# Nanobody design against a Lactobacillaceae FeS cluster biogenesis domain-containing protein

Target sequence: MKLSMSSDAKTKIAAVMGPNQRLLLSFDDGVGPFSNVGYCSLDTSFDLIIVDKDALTPDYDAMIDSDLGPVAVKGYSKTYMSEHMQLTENTTFHTLQLTGDSEQLDPNVQIRVMSGSTAE

Starting nanobody, numbered sequentially along the chain: QVQLQESGGGLVQPGGSLRLSCSASGSFSRINSAGWYRQALGKQRELVANITEDGTAKYIDSVKGRFTISRDNAKNMVYLQMNSLKPEDTAVYFCNAFVYPPDDEYRVNDYWGQGTQVTVSS

Computed backbone of the complex, before any changes:
């Protein structure tokens, strides 16, 4: 299972990712009103989460390959993924889009930066 | 919303120096990372320098040792000190910043300035 990235998408992600951080592709299976184009009963949403390399993320128990190295995922979320996925940036709306082999998986992938524990 | 405003561009001779400034204003809690990009006439926009929230700076090879990116978090300012300027550094320079909105401590959104012209010629 492979996540490829356009040069624009790679540049955007690399701008917020420090040398001691790693990526999660986080499936959000929350039921909600998110429907941009009239999606059916399955609301699929993906976030890119940037965490410190030493952060404890036990729910992210599987790995996929990417153009930026290994990406951790929730193992069960692979059923909502394709063998080949692509992350691209829509230059008009400046949104990240995740597409699979035959369909768009998420038209608006959010970036979340979760720094490690502060000394407080 | 968030606005980025560049300043400090201009005409300079080869070997000269300029300091670019980028001011962030509007509704946000803090800057996560920021960077400078440049676009020369007829070329694609390219990264020049980036500085992360922890202060780690990255540069493209052609500017290493000549350019220094820095930030002042108290003033929401980002700077690019450009020394030993060459004609090939001539471009429009754009500020880019990823910021946290005031009501979400984890999500980042990116914004761009309008650009400032840097011209290096004798």

All structures and binding effects here are computed rather than measured, and may be mistaken.

## 1. S33M and Y106I

In the starting design, the first reference, CDR1 Ser33 hydrogen-bonds to the backbone of target Ala15. CDR3 Tyr106 pairs backbones with target Val113 and rests against Met114. The predicted effect of these changes is strongly negative. No reliable pose emerges, so the cause is unclear.

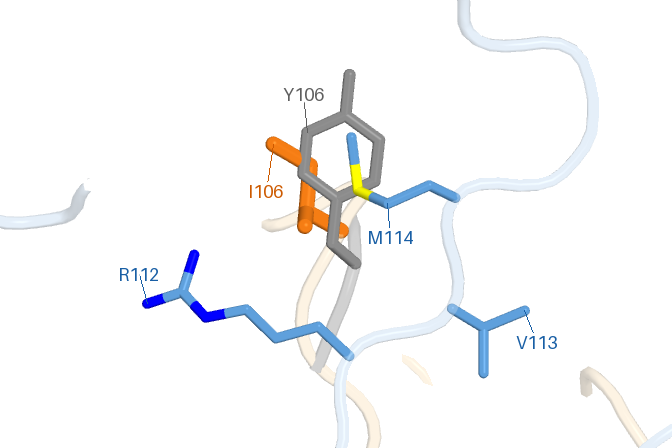
Y106I near target Arg112, Val113 and Met114, with the old side chain gray, the new orange and target residues blue. Only one of the repeated predictions is pictured each time, with dashes for its possible hydrogen bonds; the text goes by what most predictions agree on, which may be fewer bonds.

## 2. K58M and F98K

CDR2 Lys58 grazes target Ala14 and Met17, while CDR3 Phe98 packs against target Lys12, Ala15 and Val16. Once both are replaced, the predicted interaction weakens sharply. The pose is uncertain, but lysine plausibly suits this largely nonpolar helical patch poorly.

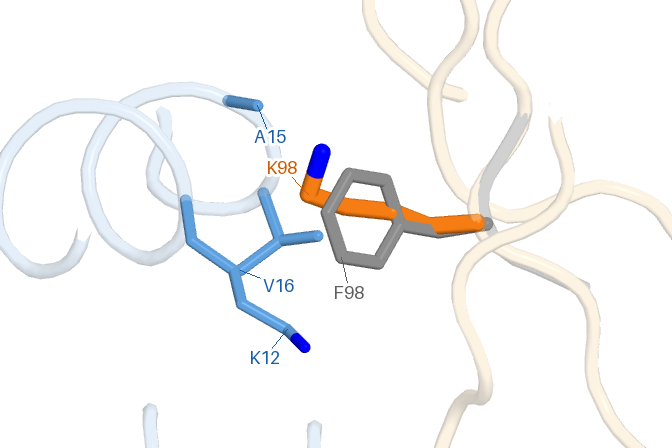
F98K, overlaid on the earlier pose, with target Lys12, Ala15 and Val16.

## 3. A57I and N109D

Neither CDR2 Ala57 nor CDR3 Asn109 contacts the target consistently. When the changes are modeled, the complex is stabilized, and this design becomes the reference. The new residues also lack steady contacts, but binder Lys58 gains a hydrogen bond to the backbone of target Ala14, suggesting an indirect benefit.

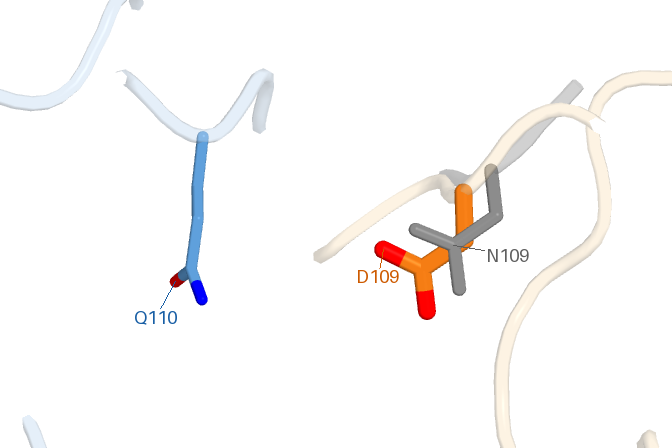
N109D near target Gln110.

## 4. N32F and Y100R

CDR1 Asn32 brushes target Val16 and Val113, and CDR3 Tyr100 only skims Val113. Carrying both changes, the binder is predicted to bind better and becomes the reference. Phe32 packs against both valines, and Arg100 hydrogen-bonds to the Val113 backbone. Either gain may outweigh binder Asn50 losing its hold on target Ala15.

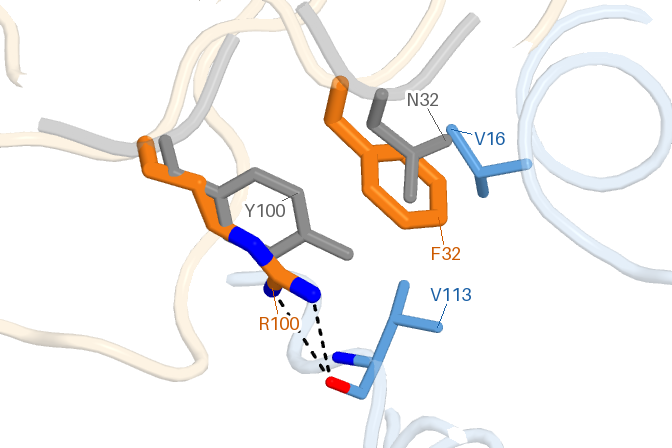
N32F and Y100R with target Val16 and Val113.

## 5. T52F and D110Y

CDR2 Thr52 grazes target Ala15. CDR3 Asp110 forms a salt bridge with target Lys12, though it lies near the like-charged Glu89. With these changes, the modeled complex weakens. Phe52 lies against target Ala15 and Val16, and Tyr110 against Lys12 and His94, but this packing apparently cannot replace the salt bridge.

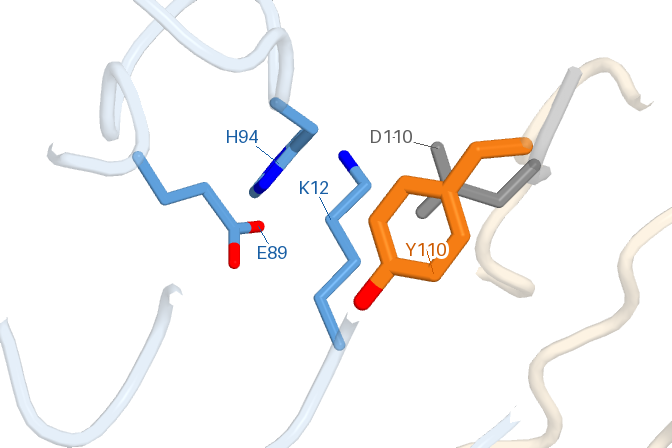
D110Y with target Lys12, Glu89 and His94.

## 6. F98I and D110Y

Binder Phe98 covers target Lys12, Ala15 and Val16, and Asp110 pairs with the lysine's charge. Against the reference, this variant is expected to bind more weakly. Ile98 no longer reaches Lys12, while Tyr110 bonds to that residue's backbone and packs against it and target Ile111. The pose shifts, and binder Ser33 and Lys58 lose their hydrogen bonds, which probably compounds the missing salt bridge.

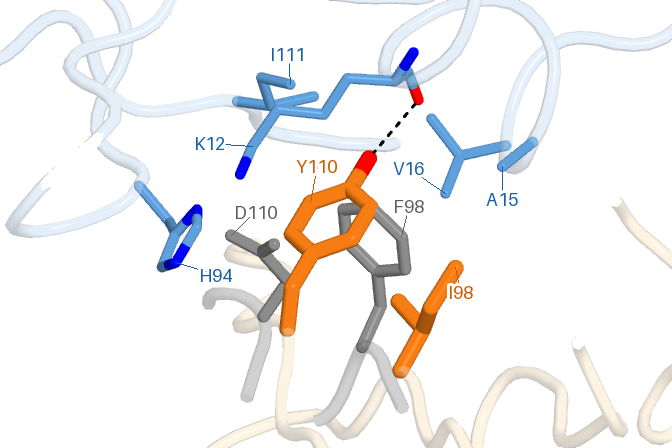
D110Y and F98I with target Lys12, Ala15, Val16, His94 and Ile111.

## 7. T52V and V108L

Binder Thr52 skims target Ala15. CDR3 Val108 pairs backbones with target Ile111 and packs against Ile111 and Val113. The predicted effect is roughly neutral, and the reference stays. Val52 is just as peripheral, and binder Asn50 regains its hold on Ala15. Leu108 keeps the backbone bond and swaps Ile111 packing for target Val16, seemingly an even trade.

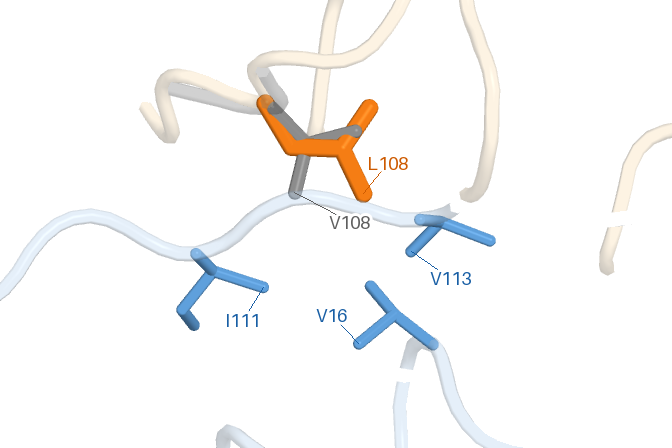
V108L with target Val16, Ile111 and Val113.

## 8. F32M and Y106V

Binder Phe32 spans target Val16 and Val113, while Tyr106 holds Val113 and Met114. Once both changes are introduced, the predicted interaction weakens greatly. Val106 keeps its contacts, but Met32 loses Val16. The pose shifts, bringing framework Arg45 and Leu47 onto target His94 and Thr11 and parting binder Arg107 from target Gln110. One or both rings may help seat the binder.

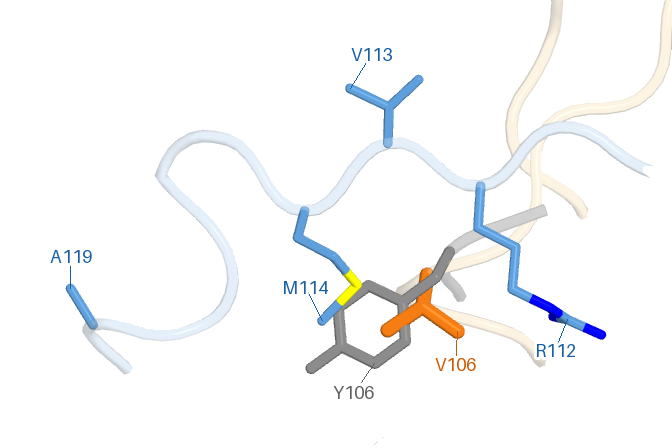
Y106V with target Arg112, Val113, Met114 and Ala119.

## 9. N50P and R107K

CDR2 Asn50 lightly touches target Ala15, and CDR3 Arg107 leans on target Gln110. When the changes are modeled, the complex is destabilized. Lys107 retains its contact, but Pro50 has no steady partner and binder Lys58 loses its bond to target Ala14. Proline may distort CDR2.

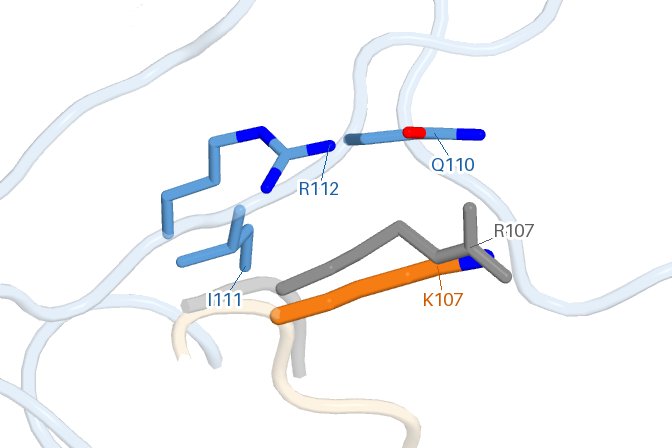
R107K with target Gln110, Ile111 and Arg112.

## 10. F32R and D110N

Binder Phe32 covers target Val16 and Val113, and Asp110 bridges to target Lys12. Carrying these changes, the binder is predicted to bind far worse. Arg32 packs against Val16 and bonds to its backbone but abandons Val113, while neutral Asn110 merely grazes its neighbors. The lost packing and charge pairing probably outweigh binder Asn50's renewed grip on target Ala15.

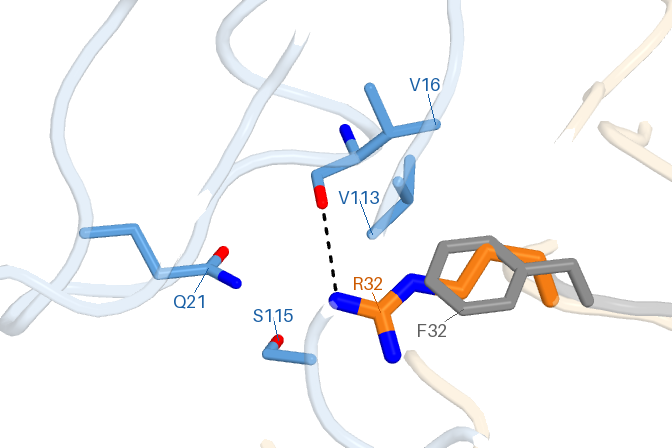
F32R with target Val16, Gln21, Val113 and Ser115.

## 11. F32Y and D104F

Binder Phe32 sits against target Val16 and Val113. CDR3 Asp104 forms a salt bridge with target Arg112 and a hydrogen bond with target Asn36. With both replaced, the modeled complex weakens markedly. Tyr32 preserves the packing and adds a bond to the Val16 backbone, whereas Phe104 finds no steady contact. Losing the aspartate is the likelier cause.

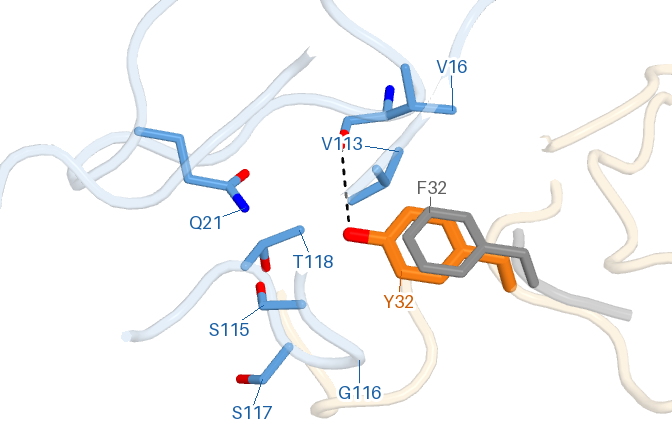
F32Y with target Val16, Gln21, Val113 and Ser115 through Thr118.

## 12. S29R and D110E

CDR1 Ser29 has no consistent target contact, while binder Asp110 pairs with target Lys12. This variant is expected to bind more tightly and becomes the reference. Arg29 also lacks a steady partner. Glu110, still near target Glu89, keeps the salt bridge and adds packing against Lys12. Its extra reach may help, though neither change is tested alone.

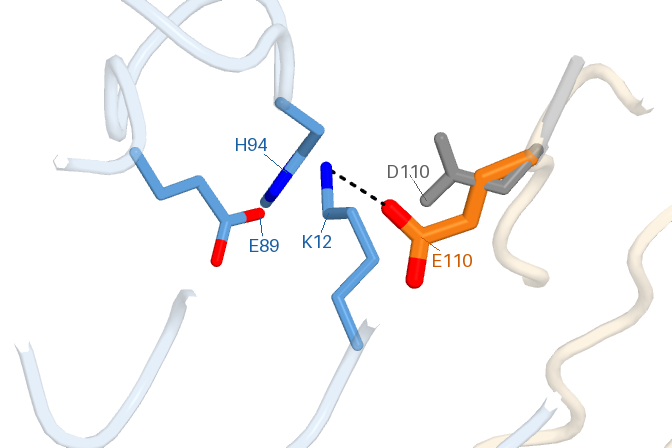
D110E with target Lys12, Glu89 and His94.

## 13. N50Y and V108L

Binder Asn50 grazes target Ala15, and Val108 lies along target Ile111 and Val113. The predicted effect is negative. Leu108 behaves as in design 7. Tyr50 packs against target Ala14 and Ala15 and bonds to the Ala14 backbone, and framework Arg45 and Leu47 gain contacts. However, binder Lys58, Phe98 and Arg107 lose target Ala14, Ala15 and Gln110, respectively, suggesting that the bulky ring displaces useful contacts.

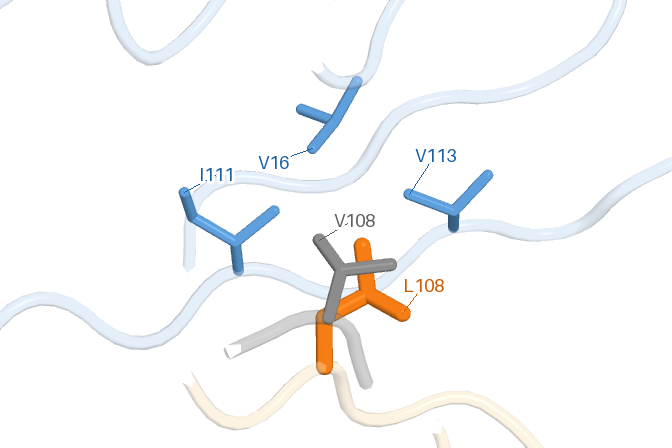
V108L with target Val16, Ile111 and Val113.

## 14. N50D and K58L

Binder Asn50 skims target Ala15, and Lys58 hydrogen-bonds to the backbone of target Ala14. Once these changes are introduced, the predicted interaction weakens. Asp50 remains marginal, and Leu58, whose side chain cannot donate a hydrogen bond, loses steady contact. That loss is a likely cause.

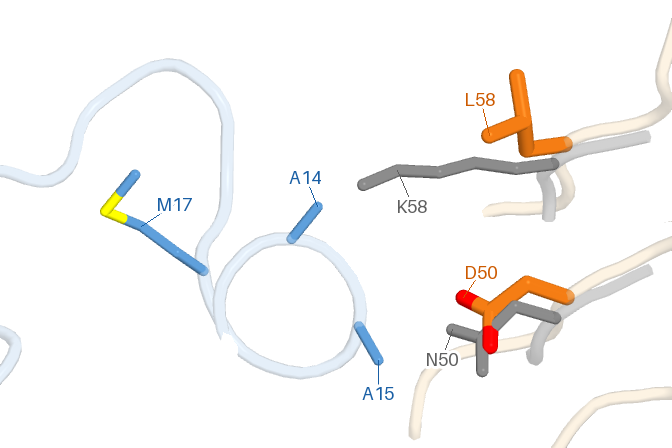
K58L and N50D with target Ala14, Ala15 and Met17.

## 15. R100Y and Y106L

Binder Arg100 and Tyr106 both bond to the backbone of target Val113, and Tyr106 also rests against Met114. When the changes are modeled, the complex is greatly destabilized. Leu106 keeps those contacts and adds target Arg112, but Tyr100 only brushes Val113. The lost arginine bond may matter, as may the ring at 106, although the contacts do not explain why.

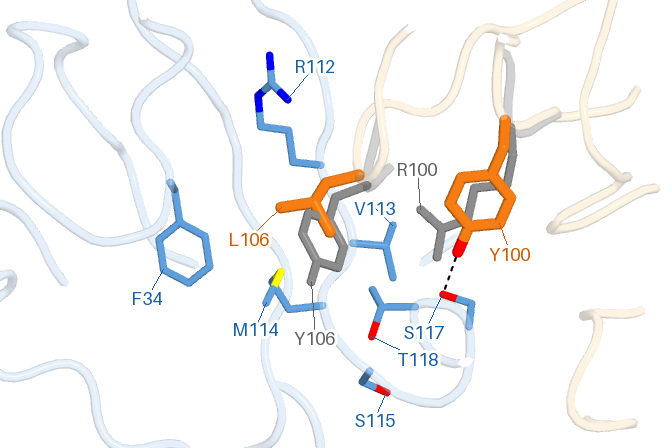
Y106L and R100Y with target Phe34, Arg112 through Ser115, Ser117 and Thr118.

## What the target wants

Design 12 is the best overall, carrying S29R, N32F, A57I, Y100R, N109D and D110E. It is predicted to bind far better than the start, with a confidently modeled interface.

Final sequence: QVQLQESGGGLVQPGGSLRLSCSASGSFRRIFSAGWYRQALGKQRELVANITEDGTIKYIDSVKGRFTISRDNAKNMVYLQMNSLKPEDTAVYFCNAFVRPPDDEYRVDEYWGQGTQVTVSS

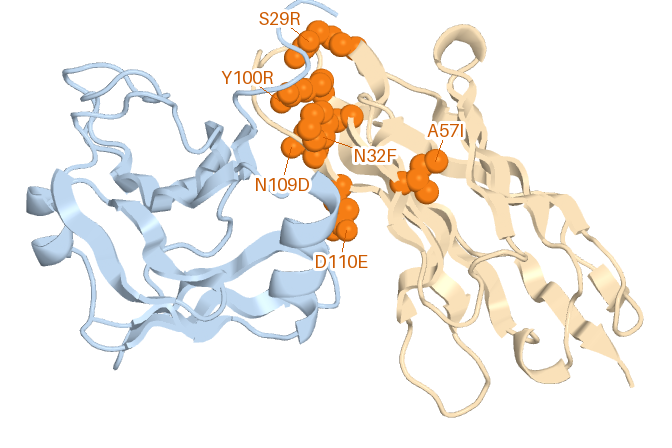
The final complex, with the target pale blue, the binder pale orange and side chains that differ from the start as orange spheres.

The predictions favor a binder that pairs CDR3 positions 106 and 108 with the target's Ile111–Val113 strand while covering its Thr11–Val16 helix. They favor aromatic rings at 32, 98 and 106, and valine or perhaps leucine at 108. Acidic side chains at 104 and 110 meet target Arg112 and Lys12, while the donors Ser33, Lys58 and Arg100 bond to the target's backbone. At the edges, binder Arg30, Tyr37, Arg107 and Trp112 contact target Glu120, Thr11, Gln110 and His94, respectively.

Designs that remove either acid, replace those rings or donors, or put proline, tyrosine or aspartate at 50 all fare worse in the models. Because every change comes paired with another, these preferences remain inferences.